Reading the interface of a minibinder against a VapC toxin

The target is a bacterial VapC family toxin from a type II toxin-antitoxin system: MIVADTHLIAYLAMPSPYTEEAERLLVRDPEWVAPVLWRSEFRNALALYLRKGLIRFEQALDIQAEMESLFQGKEYEVASLDVLSLIN

The starting binder is a helical miniprotein of 81 residues: SEIEEEVEEVIDSFPNFSPRQRKVVRKNVKEIAEKVEELLEELEEEEEESEEAKRERKQQLIKFAILRVLRRERAEELAAQ

Predicted starting complex, target first:
């Protein structure tokens, strides 16, 4: 089981120097899970790419849908108290 | 092939895919199936996996191979601008 953060998800979704390594991790252990908040974090990352002209709007929509399909049924919730403990 | 048919089933399970995404995947079904066969050979060393687990892994590899093709096509579209 691999816990994916938004960086790892971005490496799968868009070409980068780390994309091949991310793919090898997925292939070796296809049981990927991600915290539910990944959806909003990834949308923010796509919005940044859109502002920089790296992708078009329709591509951003397609990418979000594709990654949501990959993680369908593999998302988990993070307790709010755990998040607050990192701040203090 | 058997994997090519499974690719079609996975495509149909994605209710949010646009007609364009489906067209790209169907145009490349043979390449997708070949990639899945390659990945399955790398993983055949797991001897005590249930048939249900094997099927779930195969479907996940099919999704992965589909996403690789879609990512490549987007990159090519952007490069052509």
């Amino acid at each position: 089981m691999i816990v994916a953060d938004t960086h790892l998800i971005a490496y799968l979704a868009m070409p980068s120097p780390y994309t091949e390594e991310a793919e090898r991790l997925l292939v070796r252990d296809p049981e990927w899970v991600a915290p539910v908040l990944w959806r909003s974090e990834f949308r923010n990352a796509l919005a940044l790419y859109l502002r920089k002209g790296l992708i078009r709007f329709e591509q951003a929509l397609d990418i979000q849908a594709e990654m949501e399909s990959l993680f369908q049924g593999k998302e988990y919730e993070v307790a709010s108290l755990d998040v607050l403990s990192l701040i203090n | 092939s058997e994997i090519e048919e499974e690719v079609e089933e996975v495509i149909d399970s994605f209710p949010n895919f646009s007609p364009r995404q489906r067209k790209v995947v169907r145009k490349n079904v043979k390449e997708i199936a070949e990639k899945v066969e390659e990945l399955l050979e790398e993983l055949e060393e797991e001897e005590e996996e249930s048939e249900e687990a094997k099927r779930e892994r195969k479907q996940q590899l099919i999704k992965f191979a589909i996403l690789r093709v879609l990512r490549r096509e987007r990159a090519e579209e952007l490069a052509a601008q």

The site is mostly helical. One side of it runs from target Leu12 through Pro15 and Glu23 to Val27 and Pro30. The other includes an acidic stretch of the target, with Asp62 and Glu66 followed by Ser69 and Leu70. The binder lays its third helix across both sides, with further contacts from its second helix and the loop just before it. Every structure here is computed, and every verdict on binding comes from a predicted score for the interface, with nothing measured. Each step makes one swap in the running best and is judged against it.

1. Binder Leu67 to Ile. The leucine sits in the third helix, against target Glu66 and Leu70. With isoleucine the design is predicted to bind more tightly, and it becomes the running best. The new side chain keeps both neighbours and also meets target Met67. Since the two residues are the same size and similarly hydrophobic, the gain probably comes from shape, with the branch nearer the backbone fitting this surface more snugly.

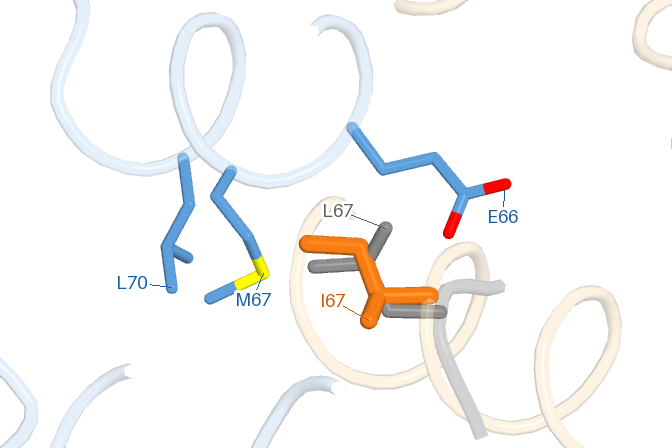
Leu67 to Ile beside target Glu66, Met67 and Leu70, with the old side chain gray, the new one orange and the target's residues blue. The close-ups each come from a single predicted structure, whose polar contacts are dashed; the text goes by what most predictions agree on, which may be fewer bonds.

2. Binder Leu43 to Tyr. This second-helix leucine rests on target Val27. The predicted effect is positive, and Tyr43 is carried forward with Ile67. The tyrosine lies against target Pro30 and hydrogen bonds to the backbone of Val27. Elsewhere, binder Lys63 gains contact with target Ser69, while binder Gln60 comes off Pro30. Aromatic rings pack well on proline, so a ring with a polar tip plausibly suits this patch.

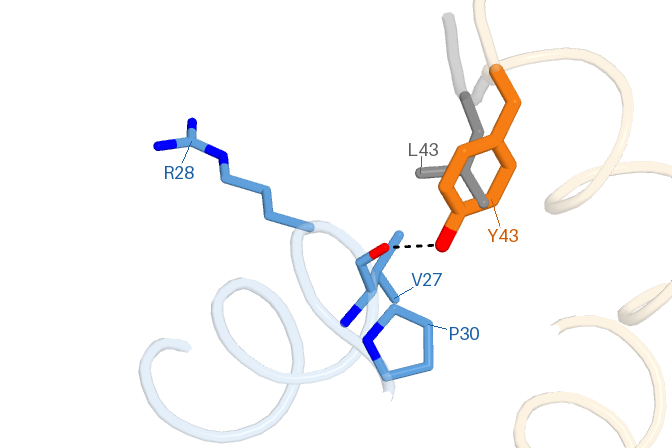
Leu43 to Tyr, with target Val27, Arg28 and Pro30.

3. Binder Lys63 to Leu. From the third helix, the lysine lies along target Ser69 and Leu70 and donates a hydrogen bond to the Ser69 backbone. The variant is inferior by the score and is set aside. Leucine touches the same residues but has no side-chain donor, which likely explains the drop. The salt bridge from binder Glu77 to target Arg56 also disappears.

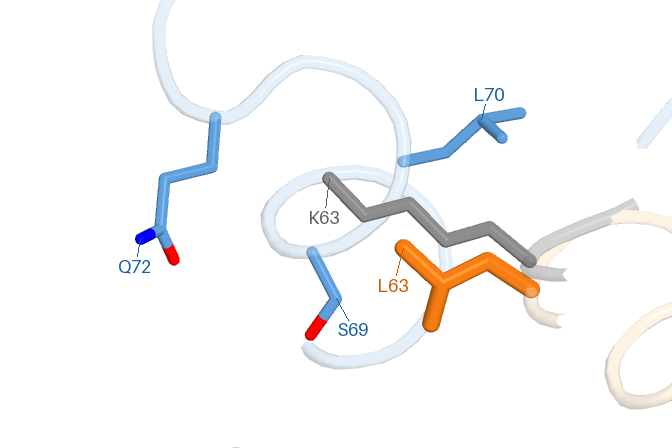
Lys63 to Leu, with target Ser69, Leu70 and Gln72.

4. Binder Arg71 to Ala. This third-helix arginine packs against target Ala13, Met14 and Pro15, hydrogen bonds to the backbone of Leu12 and forms a salt bridge with Glu23. Predicted binding is far weaker, so the arginine stays. Alanine only grazes target Leu12, and binder Lys63 loses its hold on target Ser69. A methyl group offers no reach, donor or charge, and this swap alone cannot say which is missed most.

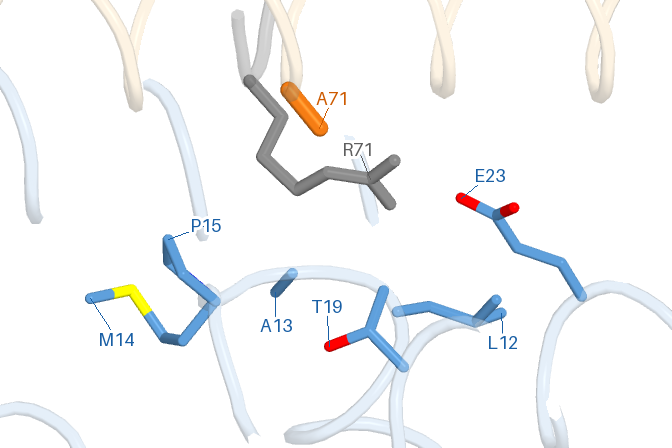
Arg71 to Ala, with target Leu12, Ala13, Met14, Pro15 and Glu23.

5. Binder Gln21 to Lys. Near the start of the second helix, the glutamine touches target Asp62 and hydrogen bonds to its backbone and to Glu66. By the model, the lysine version is less likely to bind, and it is not kept. Lysine does form salt bridges with both acids, but the backbone hydrogen bond goes, and binder Phe17 pulls away from target Ala65 and Glu66. A well-placed amide seems to be worth more here than a complementary charge.

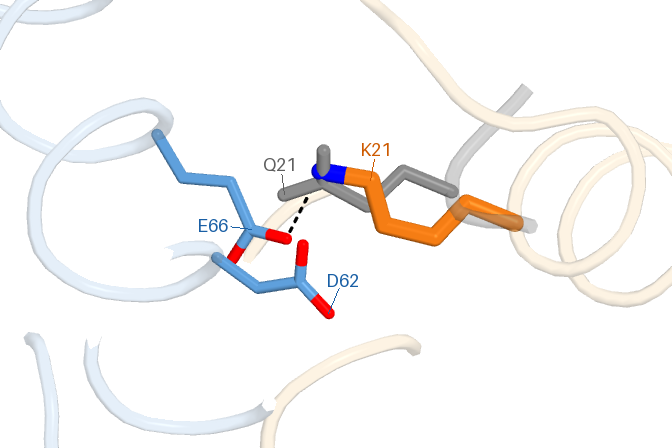
Gln21 to Lys, with target Asp62 and Glu66.

6. Binder Arg71 to Thr. The arginine spans from target Glu23 to the segment between Leu12 and Pro15. The predicted effect is strongly negative, and the running best is unchanged. Threonine reaches only Pro15. Binder Arg68 takes over the hydrogen bond to the target Leu12 backbone, evidently without making up the loss. A short polar residue probably leaves too much of this spot unfilled, and it has no charge for Glu23.

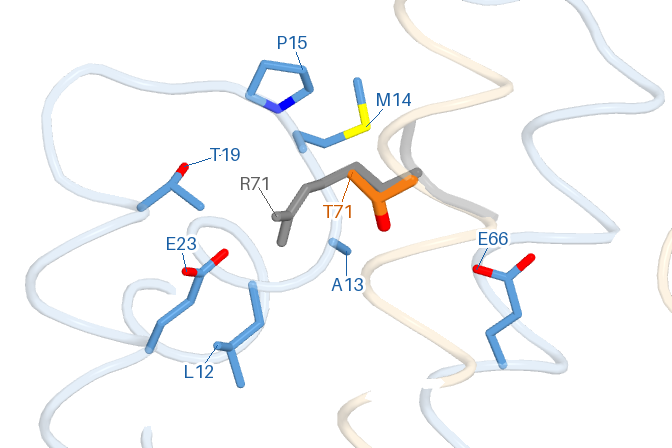
Arg71 to Thr, with target Leu12 through Pro15, Thr19, Glu23 and Glu66.

7. Binder Tyr43 to Trp. The tyrosine covers target Pro30 and hydrogen bonds to the Val27 backbone. Tryptophan is predicted to bind more weakly, so Tyr43 remains. The larger ring gives up both interactions and settles against target Arg28. The advantage of tyrosine therefore seems to lie in its particular shape or its hydroxyl, since aromatic bulk alone does not reproduce it.

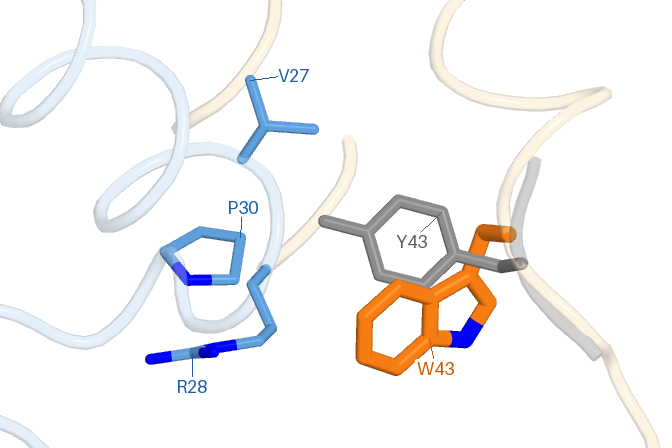
Tyr43 to Trp, with target Val27, Arg28 and Pro30.

8. Binder Gln60 to Asn. This third-helix glutamine hydrogen bonds to the backbone of target Leu70 and leans on Lys74. By the score the result is inferior, and it is dropped. Asparagine, one methylene shorter, merely brushes target Pro30 and Lys74. Nearby contacts shift too, with binder Leu61 moving from target Pro30 to Val27 and binder Tyr43 losing its hydrogen bond. The likely problem is insufficient reach.

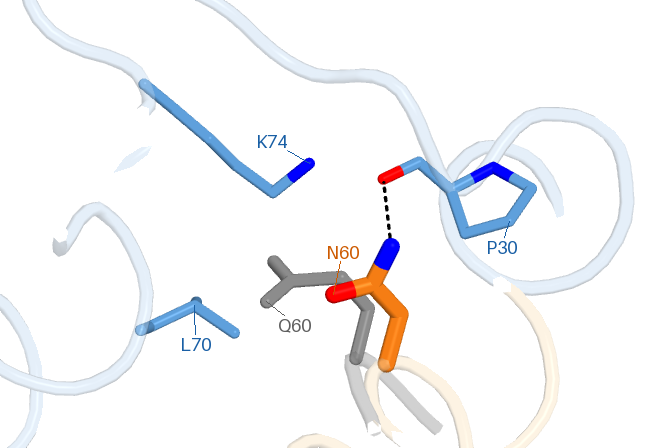
Gln60 to Asn, with target Pro30, Leu70 and Lys74.

9. Binder Ala75 to Ser. The alanine, late in the third helix, is just within reach of target Pro15. Predicted binding is about the same, and the running best keeps alanine. Serine makes the same glancing contact, and its hydroxyl finds no partner on the target. The position appears too peripheral for such a small change to register.

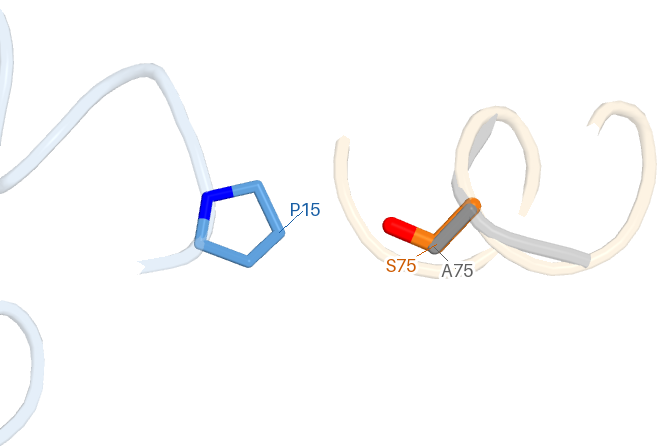
Ala75 to Ser, with target Pro15.

10. Binder Arg71 to Tyr. The arginine combines packing on target Ala13, Met14 and Pro15 with polar links to Leu12 and Glu23. This variant is much less likely to bind, by the model, and is discarded. Tyrosine preserves the packing but makes neither polar link, and binder Arg68 again picks up the target Leu12 backbone. Filling the space is apparently not enough without the arginine's charged, hydrogen-bonding end.

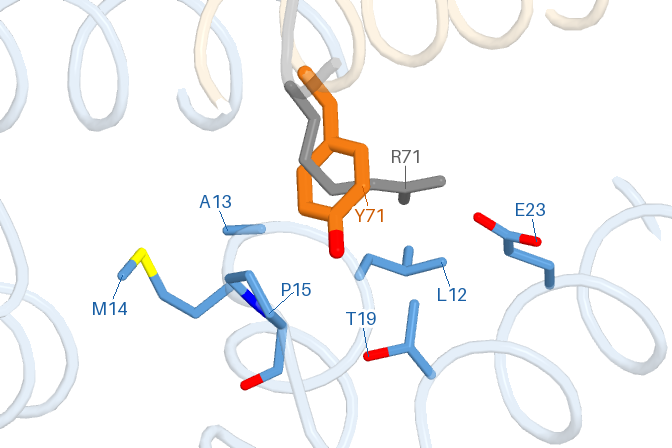
Arg71 to Tyr, with target Leu12 through Pro15, Thr19 and Glu23.

11. Binder Leu39 to Val. The leucine reaches from the second helix to target Val27. The design is predicted to bind far more weakly, so leucine is retained. Valine makes no lasting contact with the target, and distant parts of the interface rearrange: binder Phe17 leaves target Ala65 and Glu66, and binder Gln21 loses its bond to the target Asp62 backbone. Leu39 may help seat the whole binder. Valine is also less comfortable in a helix, which could add to the cost.

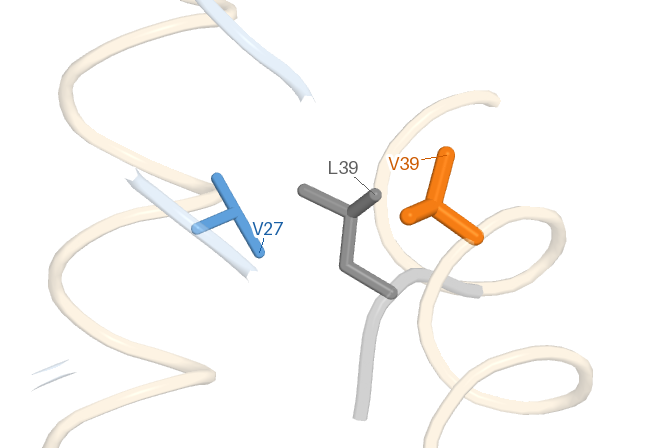
Leu39 to Val, with target Val27.

12. Binder Leu39 to Lys. Here again the starting point is a nonpolar contact with target Val27. The predicted effect is negative, and the swap is not taken up. Lysine turns to form a salt bridge with target Glu20, which also brings it near the positive charge of target Arg24. Binder Tyr43 loses its hydrogen bond, and binder Arg57 slides from target Pro30 to Val27. Both replacements for Leu39 abandon Val27, suggesting that this hydrophobic contact is what the position needs.

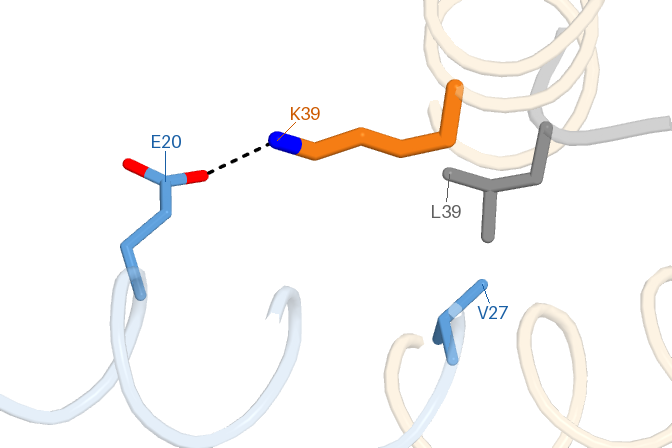
Leu39 to Lys, with target Glu20 and Val27.

13. Binder Arg71 to Lys. The arginine pairs with target Glu23, bonds to the Leu12 backbone and lies on Ala13, Met14 and Pro15. Lysine is far inferior by the score, and Arg71 stays. It keeps the salt bridge and hydrogen bond but loses the packing, the reverse of tyrosine. Taken together, the variants suggest that this spot needs polar bonds and surface contact at once, which arginine's flat, charged guanidinium can provide.

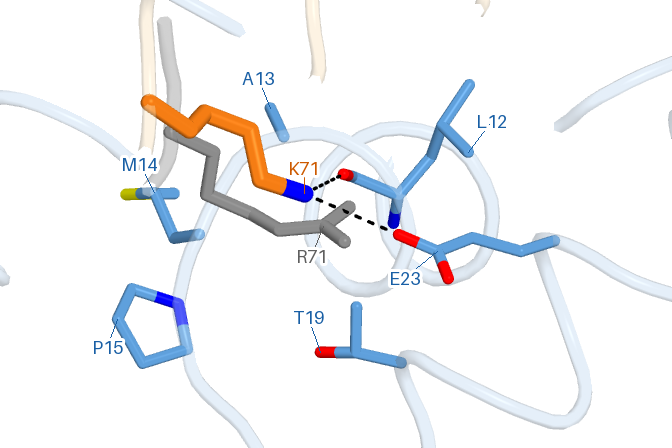
Arg71 to Lys, with target Leu12 through Pro15, Thr19 and Glu23.

14. Binder Asn16 to Leu. This loop residue makes only faint contact with target Ala65 and Glu68. The model finds the leucine version more likely to bind, and Leu16 joins Ile67 and Tyr43 in the running best. Leucine touches those residues just as lightly. Binder Phe14 gains target Glu68, while binder Phe17 loses target Ala65 and binder Ile67 loses target Met67. The loop may sit a little differently, but the contacts do not clearly explain the gain.

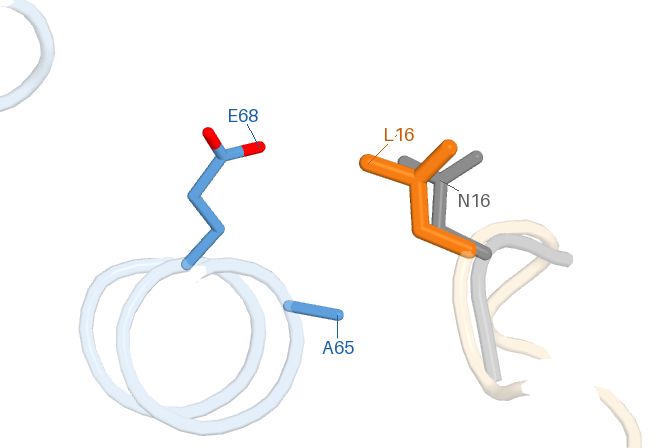
Asn16 to Leu, with target Ala65 and Glu68.

15. Binder Glu46 to Gln. The glutamate, in the second helix, has no persistent contact with the target. The predicted effect is neutral, and the glutamate is left in place. Glutamine likewise stays clear of the target, so removing a charge this far from the site seems to matter little.

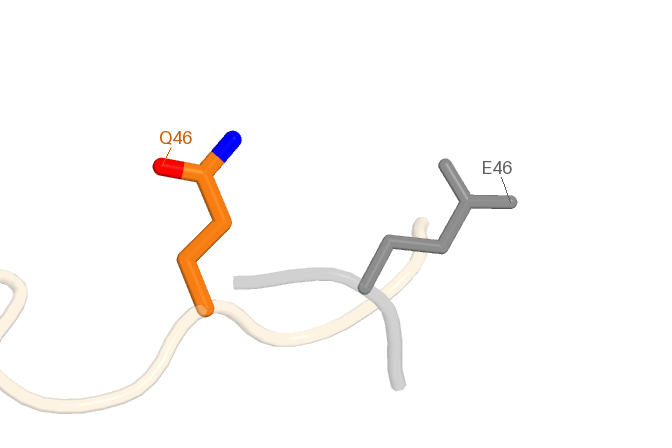
Glu46 to Gln, with the old binder laid onto the new pose and no target residue close enough to draw.

16. Binder Gln60 to Met. In the current running best, the glutamine touches target Pro30 and hydrogen bonds to the Leu70 backbone. The two designs are about level by the score, so Gln60 is kept. Methionine trades the hydrogen bond for packing against target Pro30, Trp32 and Leu70, while binder Leu61 comes off Pro30. Set beside the asparagine result, this suggests that length counts for more here than the amide does.

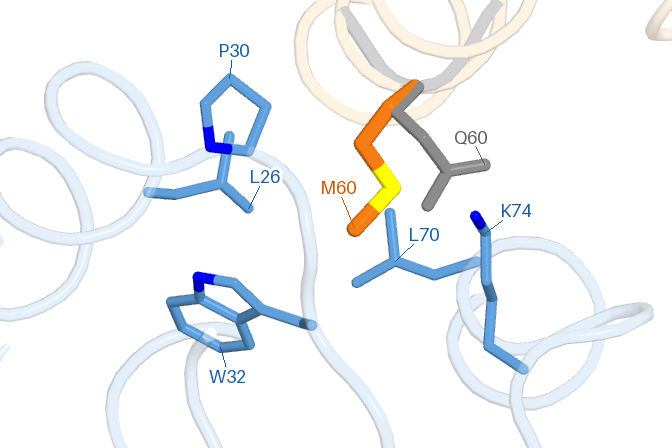
Gln60 to Met, with target Leu26, Pro30, Trp32, Leu70 and Lys74.

17. Binder Ser18 to Asp. The serine, in the loop leading into the second helix, hydrogen bonds to target Asp62. Predicted binding weakens sharply, and the swap is rejected. The new aspartate bonds to Asp62 through its backbone but places one negative charge beside another. The loop shifts, with binder Phe14 leaving target Glu68 and Gln72 and binder Phe17 leaving target Glu66. Charge repulsion is the likely cause.

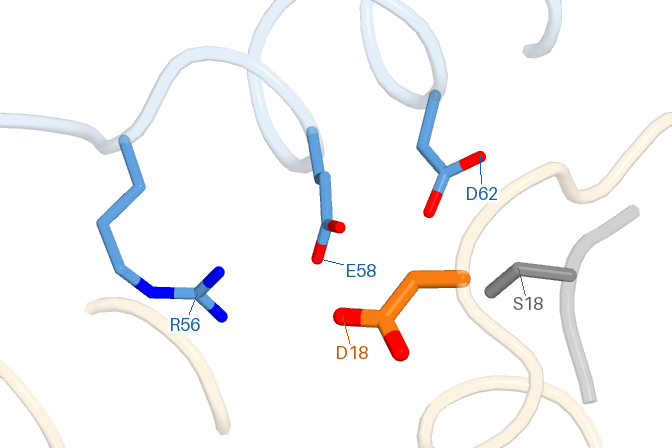
Ser18 to Asp, with the old binder laid onto the new pose, beside target Arg56, Glu58 and Asp62.

18. Binder Phe17 to Leu. This loop phenylalanine lies against target Glu66 and Ser69. By the model, binding becomes much less likely, so Phe17 stays. Leucine hardly reaches Glu66, and its neighbours let go as well: binder Phe14 loses target Glu68 and Gln72, and binder Ser18 loses its bond to target Asp62. The broad ring probably holds the whole loop against the target helix.

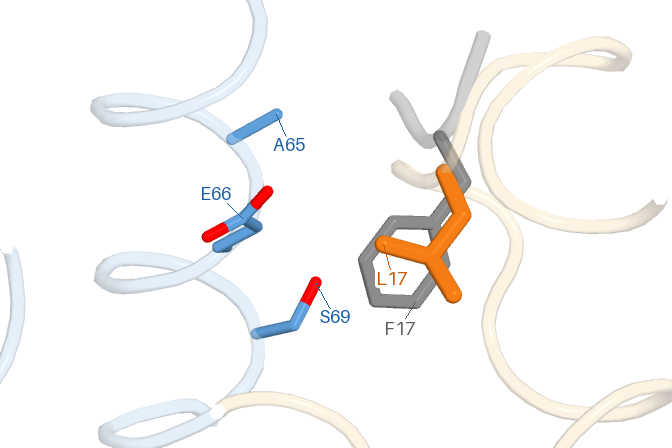
Phe17 to Leu, with target Ala65, Glu66 and Ser69.

19. Binder Glu56 to Lys. Early in the third helix, the glutamate forms a salt bridge with target Lys74. Predicted binding is essentially unchanged, and Glu56 is retained. The new lysine has no stable contact with the target. The bridge presumably contributes little, as is common for ion pairs at the wet edge of an interface.

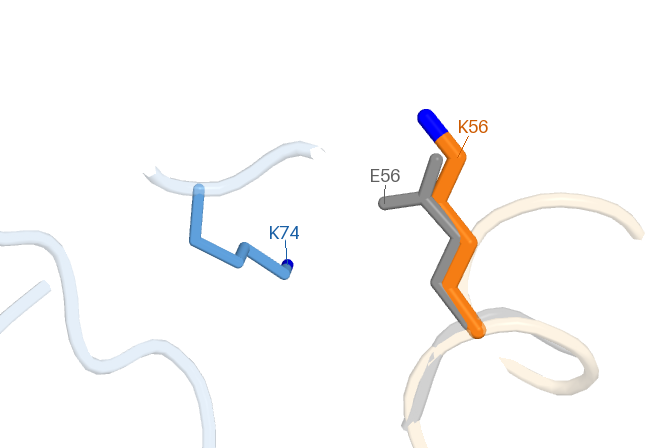
Glu56 to Lys, with target Lys74.

The best design overall comes from step 14 and carries Leu67 to Ile, Leu43 to Tyr and Asn16 to Leu. It is far superior to the start by the score, and its interface is predicted with confidence. Its sequence is: SEIEEEVEEVIDSFPLFSPRQRKVVRKNVKEIAEKVEELLEEYEEEEEESEEAKRERKQQLIKFAIIRVLRRERAEELAAQ

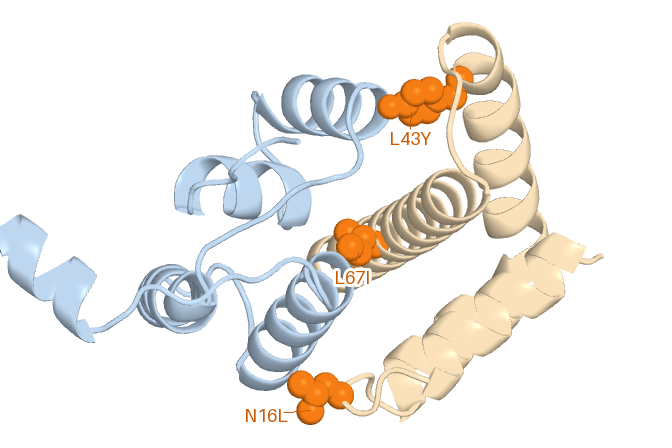
The final complex, with the target pale blue, the binder pale orange and the side chains that differ from the start as orange spheres.

For this target, the predictions favor arginine at binder position 71, where it can pack on target Ala13 through Pro15 while engaging the Leu12 backbone and Glu23. Along the target's acidic helix, they favor binder Phe17 for its ring, Ser18 and Gln21 as neutral hydrogen-bonding partners, Lys63 as a donor to the target Ser69 backbone, and Ile67 for its fit. Leucine is preferred to asparagine at binder position 16, for reasons that remain unclear.

Around target Val27 and Pro30, the predictions favor binder Leu39, Tyr43 and a long side chain such as glutamine or methionine at position 60. The tyrosine keeps its Pro30 contact in the final model, though its hydrogen bond does not persist. Binder positions 46, 56 and 75 tolerate the swaps tried. The things to avoid are shortening side chains that just reach the target, crowding position 43 with tryptophan, putting an acid beside target Asp62, and giving up a fitted contact for a new salt bridge.